A lone histidine stood out in the binding site, set in a loop beside a strongly acidic stretch of helix. The site belonged to a bacterial Rap1a immunity protein domain-containing protein, and the binder was a nanobody of 117 residues. Everything said here about structures and binding came from computational prediction rather than measurement.

Target sequence: MKRILAAVVIIMACASNSGAEETFKTVSLSSYLESRDNGGASFELIKSFVNGVADGYSWANIDTEGTWGKQFFCPPEHLAVSRDDYLDILDEYIKRNKGWLADDTPIQPIMIKSLIDEFPCKR

Starting nanobody: QVQLAESGGGLVQPGGSLRLSCSASGGTKGIKVMGWYRQAPGKQRELVASIYGRSSGTTNYADSVKGRFTISRDNVEKRVYLEMNNLKPEDTAVYYCNAYVGADEYWGQGTQVTVSS

Residues were numbered sequentially along each chain, without an antibody numbering scheme. At the start, the binder's CDR2 loop lay against the target from Leu79 to Ile89 and also reached Glu118 and Phe119. In CDR1, Lys32 formed a salt bridge with target Glu118, while framework residues Leu47 and Asn60 met the histidine, His78. CDR3 touched target Pro76, Cys121 and Lys122. Each mutant was made from the best design so far, the working design, and compared with it.

For Tyr100Leu, the predicted affinity fell. Tyr100, in the binder's CDR3, had packed against target Pro76, and with leucine the complex could not be modelled with confidence. Flat rings stack well on proline, so the branched aliphatic side chain was probably a poorer partner.

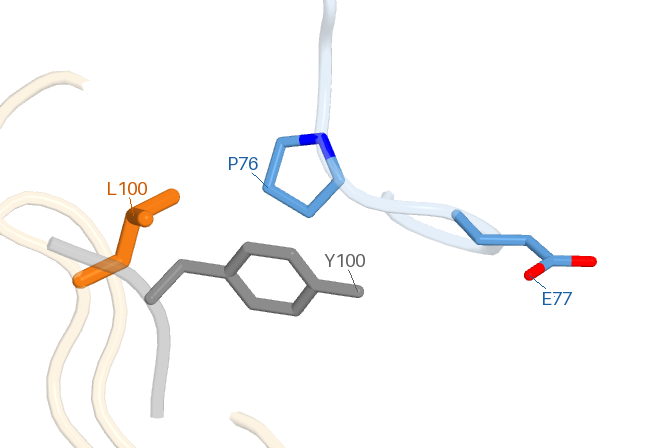
Tyr100Leu near target Pro76 and Glu77, with the old side chain in gray, the new one in orange and target residues in blue. The close-ups each come from a single predicted structure, whose polar contacts are dashed; the text counts only contacts that most of the models share.

Introducing Tyr52Phe + Ser56Asp + Tyr100Trp + Asp104Lys brought a steep decline in predicted binding, and no reliable pose emerged. In CDR2, Tyr52 had hydrogen-bonded to target Glu118 and Ser56 to target Asp85. Phenylalanine could not make the first bond, and aspartate would have set like charges together at the second. The other changes enlarged the ring at Pro76 and reversed a CDR3 charge that had only grazed target Lys122. No single substitution could be blamed.

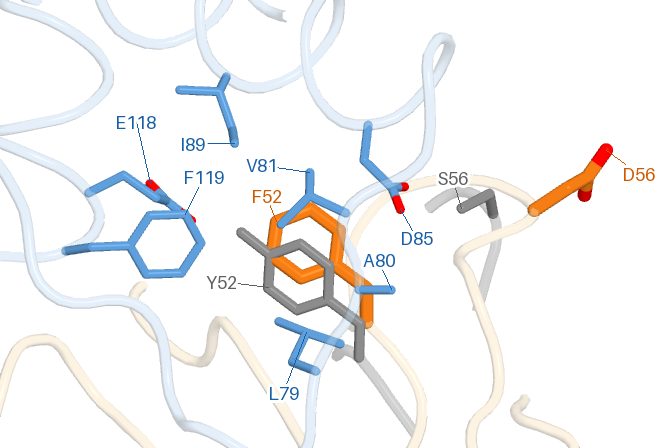
Tyr52Phe and Ser56Asp, with target residues including Leu79, Asp85, Glu118 and Phe119.

The binder with Val33Phe + Arg54Tyr + Thr58Asn + Tyr100Asp was predicted to underperform the working design by a wide margin. Val33 had packed on target Pro76 and Leu79, Arg54 had paired with Glu118, Thr58 had hydrogen-bonded to Ser82 and Asp85, and Tyr100 had covered Pro76. With all three CDRs altered and no trustworthy complex to inspect, crowding, lost charge and lost packing were all possible causes.

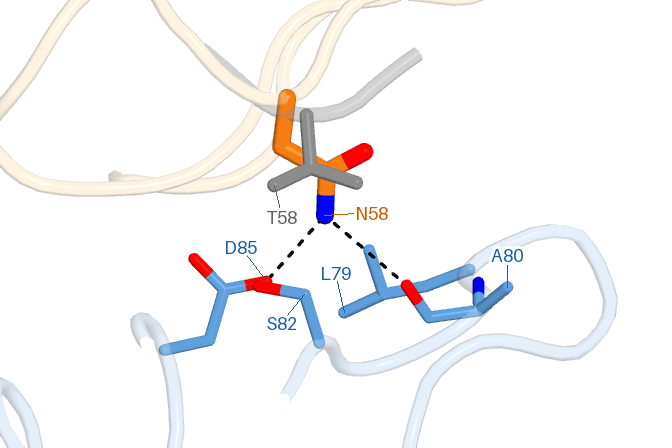
Thr58Asn, with target Leu79, Ala80, Ser82 and Asp85.

Ser56Tyr proved roughly neutral for predicted binding. The serine's hydrogen bond to target Asp85 disappeared, and the tyrosine found no stable partner. Nearby, binder Ser55 lost its hydrogen bond to Asp88, and Arg54 came away from Ile89. These contacts at the tip of CDR2 seemed to contribute little on balance.

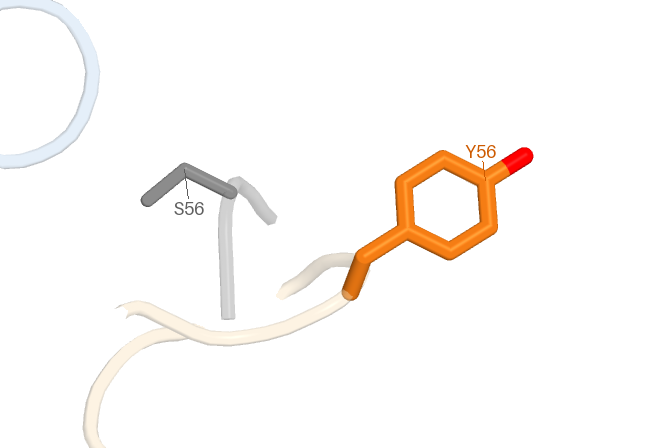
Ser56Tyr, with the old binder laid onto the new pose and no target residue close enough to draw.

With Thr59Trp, the computed affinity was severely compromised. This CDR2 threonine had only brushed target Ala80, and the mutant had no dependable pose. So faint a contact did not explain the loss, although the bulky indole may have disturbed the strand carrying Thr58 and Asn60, both of which packed on Ala80.

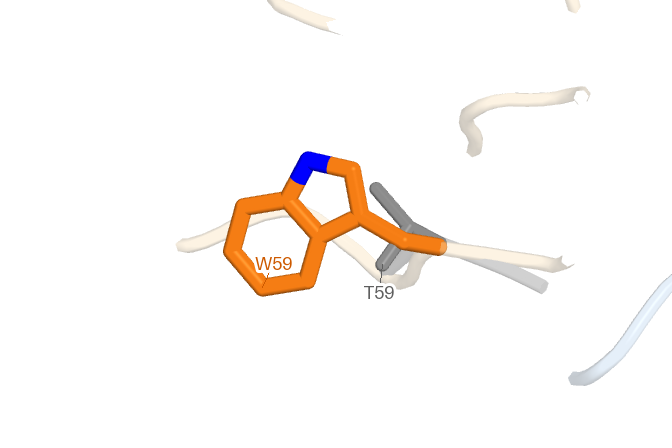
Thr59Trp, with no target residue close enough to draw.

Introducing Tyr52Ala caused a large drop in predicted binding and left the pose uncertain. Besides bonding to Glu118, the tyrosine had packed against target Leu79, Val81, Asp85 and Phe119. A methyl group could neither cover that largely hydrophobic patch nor donate a hydrogen bond, so this mutant could not distinguish the value of the ring from that of its hydroxyl.

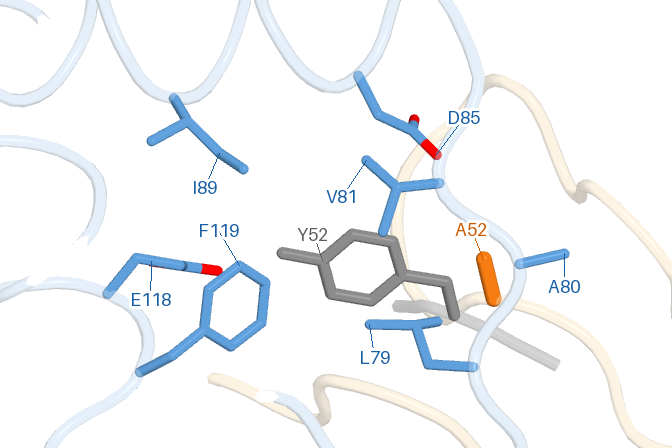
Tyr52Ala, with target residues including Leu79, Val81, Glu118 and Phe119.

The binder with Gly102Tyr about matched the working design in predicted binding. Glycine and tyrosine alike made only glancing contact with target Pro120. This part of CDR3 apparently had room for a ring but offered it little surface to bury.

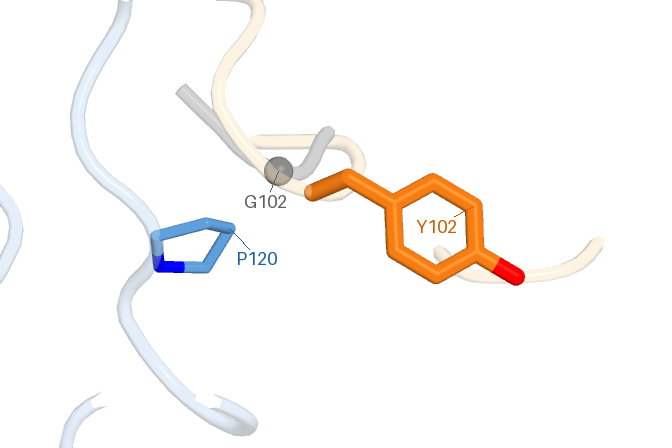
Gly102Tyr beside target Pro120.

Tyr52Lys amounted to a major loss for predicted binding, with no convincing complex. In principle lysine could have paired with target Glu118 or Asp85. However, a flexible, charged chain was probably a poor replacement for a rigid ring against Leu79, Val81 and Phe119, however acidic the surroundings.

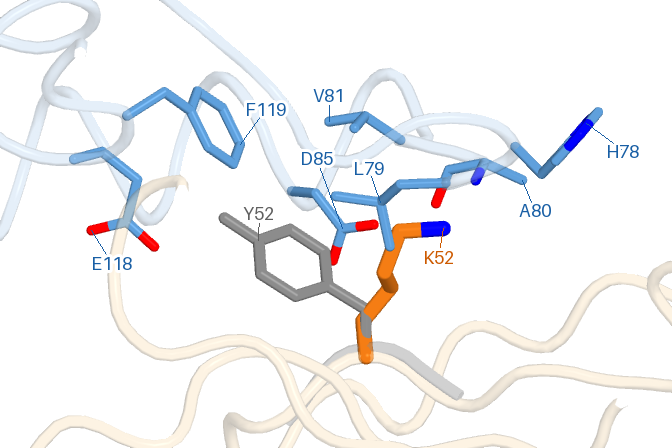
Tyr52Lys laid onto the earlier design's pose, with target residues including Leu79, Asp85, Glu118 and Phe119.

For Ser50Trp, the predicted affinity fell sharply. Ser50, at the base of CDR2, had lightly touched target His78 and Leu79, and the mutant could not be placed reliably. The target loop probably passed too close to admit an indole.

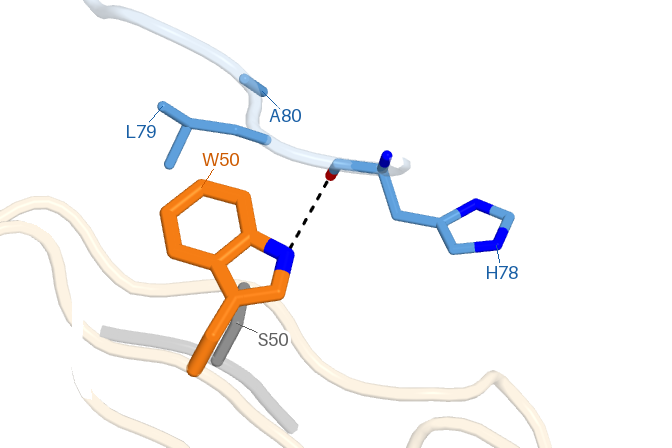
Ser50Trp, with target His78, Leu79 and Ala80.

Introducing Ser56Gly gave an improvement in predicted binding, and this mutant became the working design. The contacts did not account for the gain. The hydrogen bond to target Asp85 was lost, as were the bond from Ser55 to Asp88 and the contacts of Arg54 with Ile89 and Glu118. Tyrosine had shed most of the same interactions without benefit, so the advantage may have come from glycine's backbone freedom, which could have eased the CDR2 turn.

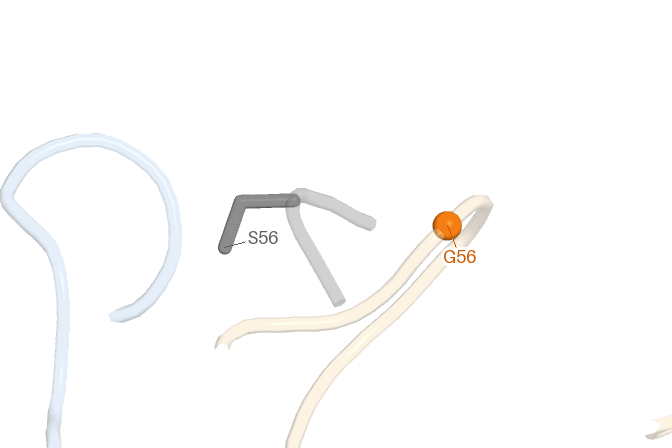
Ser56Gly, with the old binder laid onto the new pose and no target residue close enough to draw.

The binder with Tyr52Phe alone fell far short of the working design in predicted binding. The ring still packed on target Leu79, Val81, Asp85 and Phe119, and even reached Ile89, but the hydrogen bond to Glu118 was gone. Since only the hydroxyl had been removed, that bond appeared to be essential. Neither alanine nor lysine had offered both a ring and a donor, consistent with their heavy losses.

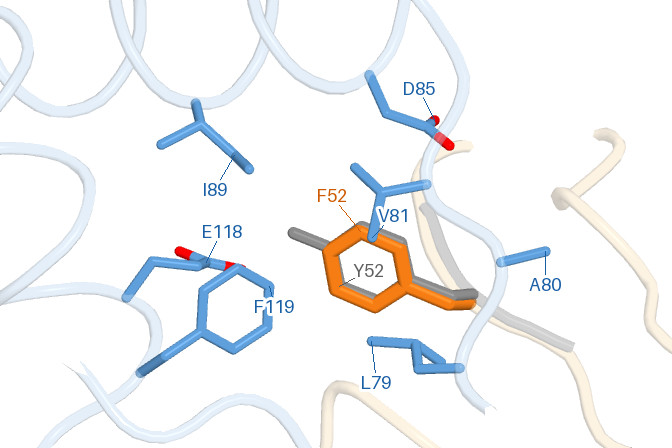
Tyr52Phe, with target residues including Val81, Ile89, Glu118 and Phe119.

Lys32Ile + Tyr52Thr + Gly53Phe + Gly102Leu was a heavy loss for predicted binding and yielded no credible pose. It removed both the salt bridge from Lys32 and the hydrogen bond from Tyr52 to target Glu118, and added bulk where the glycines had skimmed Asp85 and Pro120. Given the earlier mutants, losing Tyr52 might have sufficed, but the effects were not separated.

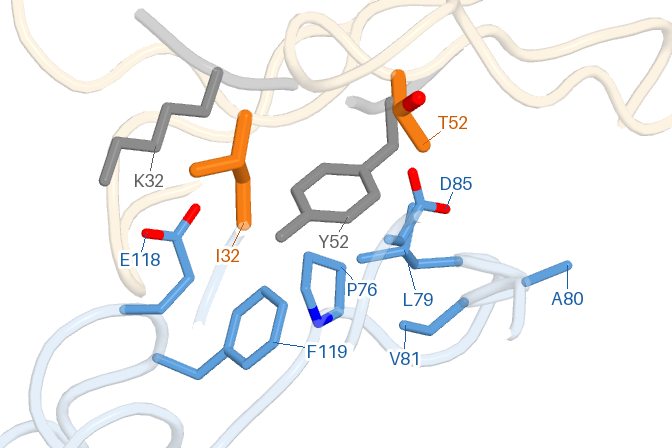
Tyr52Thr and Lys32Ile, with target residues including Pro76, Leu79, Glu118 and Phe119.

With Ala103Leu, the computed affinity was greatly reduced and the pose became unreliable. In the working design, this CDR3 alanine had packed against target Pro120 and Lys122. Its methyl group probably filled the available space, unlike neighbouring position 102, where a tyrosine had been accommodated.

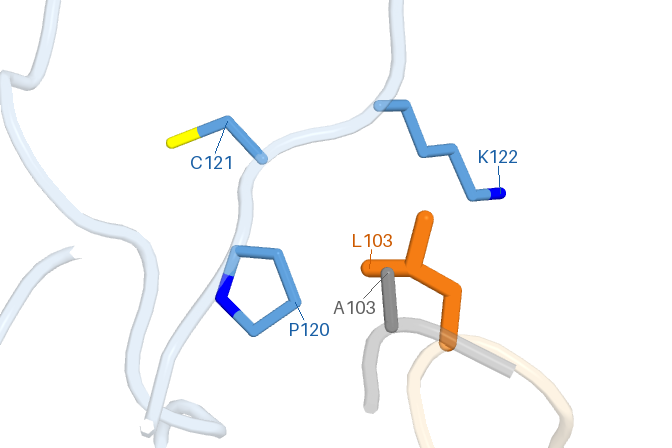
Ala103Leu, with target Pro120, Cys121 and Lys122.

Introducing Ser50Asn raised predicted binding, and the substitution was carried forward alongside Ser56Gly. Where serine had merely grazed the target loop, asparagine hydrogen-bonded to the backbone of His78. Its amide seemed long enough to span the gap without the crowding suspected for tryptophan.

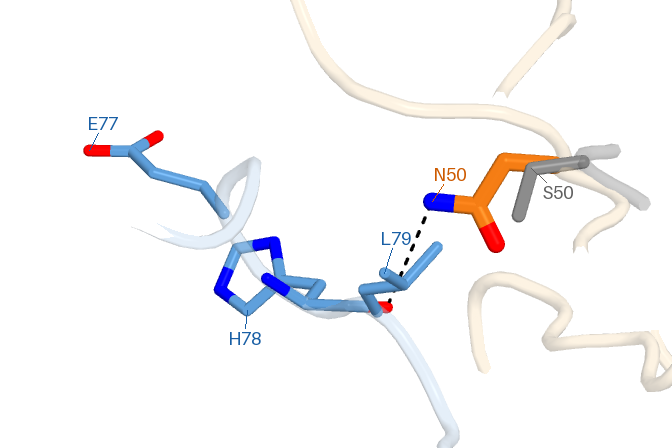
Ser50Asn, with target Glu77, His78 and Leu79.

The binder with Tyr100Trp was predicted to bind about as well as the working design, which was retained. The indole packed on target Pro76 as the tyrosine had, and binder Lys32 regained a hydrogen bond to the backbone of Glu118 without evident benefit. Together with the leucine result, this suggested that a flat ring mattered more here than its size.

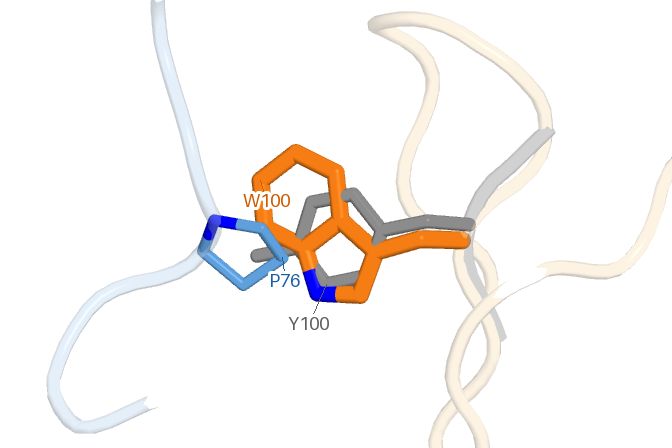
Tyr100Trp against target Pro76.

Asn50Gly represented a large loss for predicted binding. The hydrogen bond to the backbone of target His78 vanished, and glycine made no lasting contact in its place. Removing the side chain may also have left a cavity or loosened the strand. The position evidently suited a compact polar group.

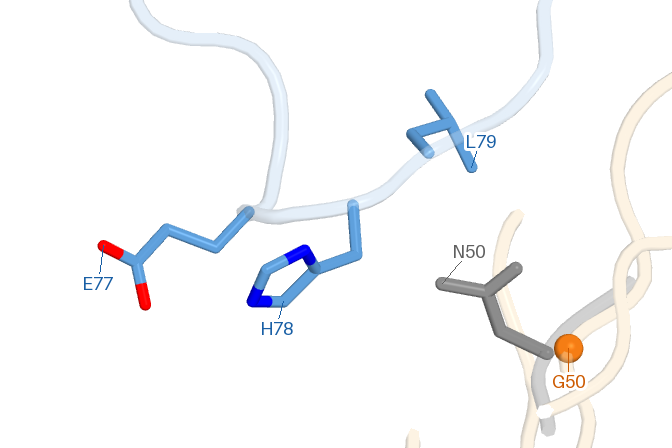
Asn50Gly, with target Glu77, His78 and Leu79.

For Lys29Ser + Arg54Trp + Ser55Arg + Tyr100His, the predicted affinity improved, and all four substitutions were kept. Arg54 had by then been packing on target Asp88 and forming a salt bridge with Glu92. Tryptophan gave up that bridge but lay across Asp88, Ile89 and Glu92. At position 55, where serine had lacked a partner, arginine formed a salt bridge with Asp88. His100 kept a ring on Pro76, and position 29 in CDR1 made no steady contact before or after. Broader packing on the helix and a relocated positive charge offered a plausible explanation, though none of these substitutions was tested alone.

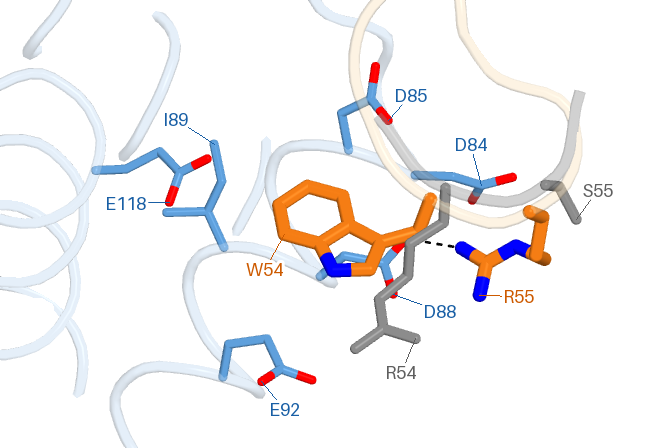
Arg54Trp and Ser55Arg, with target residues including Asp85, Asp88, Ile89 and Glu92.

This mutant was the best design overall, carrying Lys29Ser + Ser50Asn + Arg54Trp + Ser55Arg + Ser56Gly + Tyr100His. Its interface was modelled with confidence, and its predicted binding far exceeded that of the starting nanobody.

Final nanobody: QVQLAESGGGLVQPGGSLRLSCSASGGTSGIKVMGWYRQAPGKQRELVANIYGWRGGTTNYADSVKGRFTISRDNVEKRVYLEMNNLKPEDTAVYYCNAHVGADEYWGQGTQVTVSS

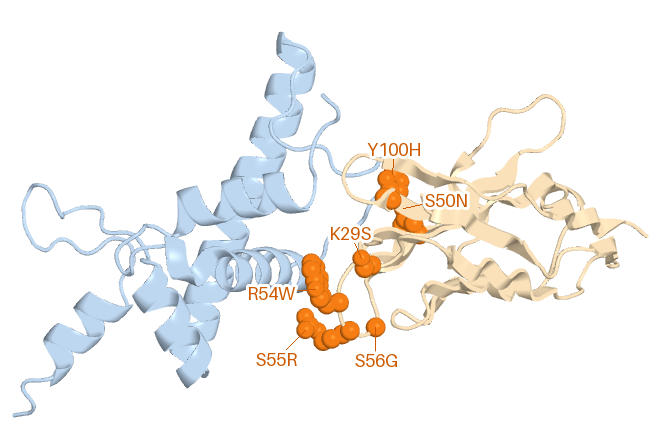
The final complex, with the target in pale blue, the binder in pale orange and side chains that differ from the start as orange spheres.

Above all, the predictions favored tyrosine at binder position 52, with its ring on target Leu79, Val81 and Phe119 and its hydroxyl bonded to Glu118. They also favored asparagine at 50 to reach the His78 backbone, glycine at 56, a flat ring at 100 against Pro76, and a small residue at 103. Tryptophan at 54 and arginine at 55 suited the acidic helix, though only as part of a combined change. Lys32 at target Glu118, Thr58 at Asp85, and Leu47 and Asn60 at His78 persisted, but their individual worth was not established. The changes to avoid, by the same predictions, were replacing Tyr52 even with phenylalanine, putting leucine at 100, stripping the side chain from 50, and forcing bulky residues into 50, 59 or 103.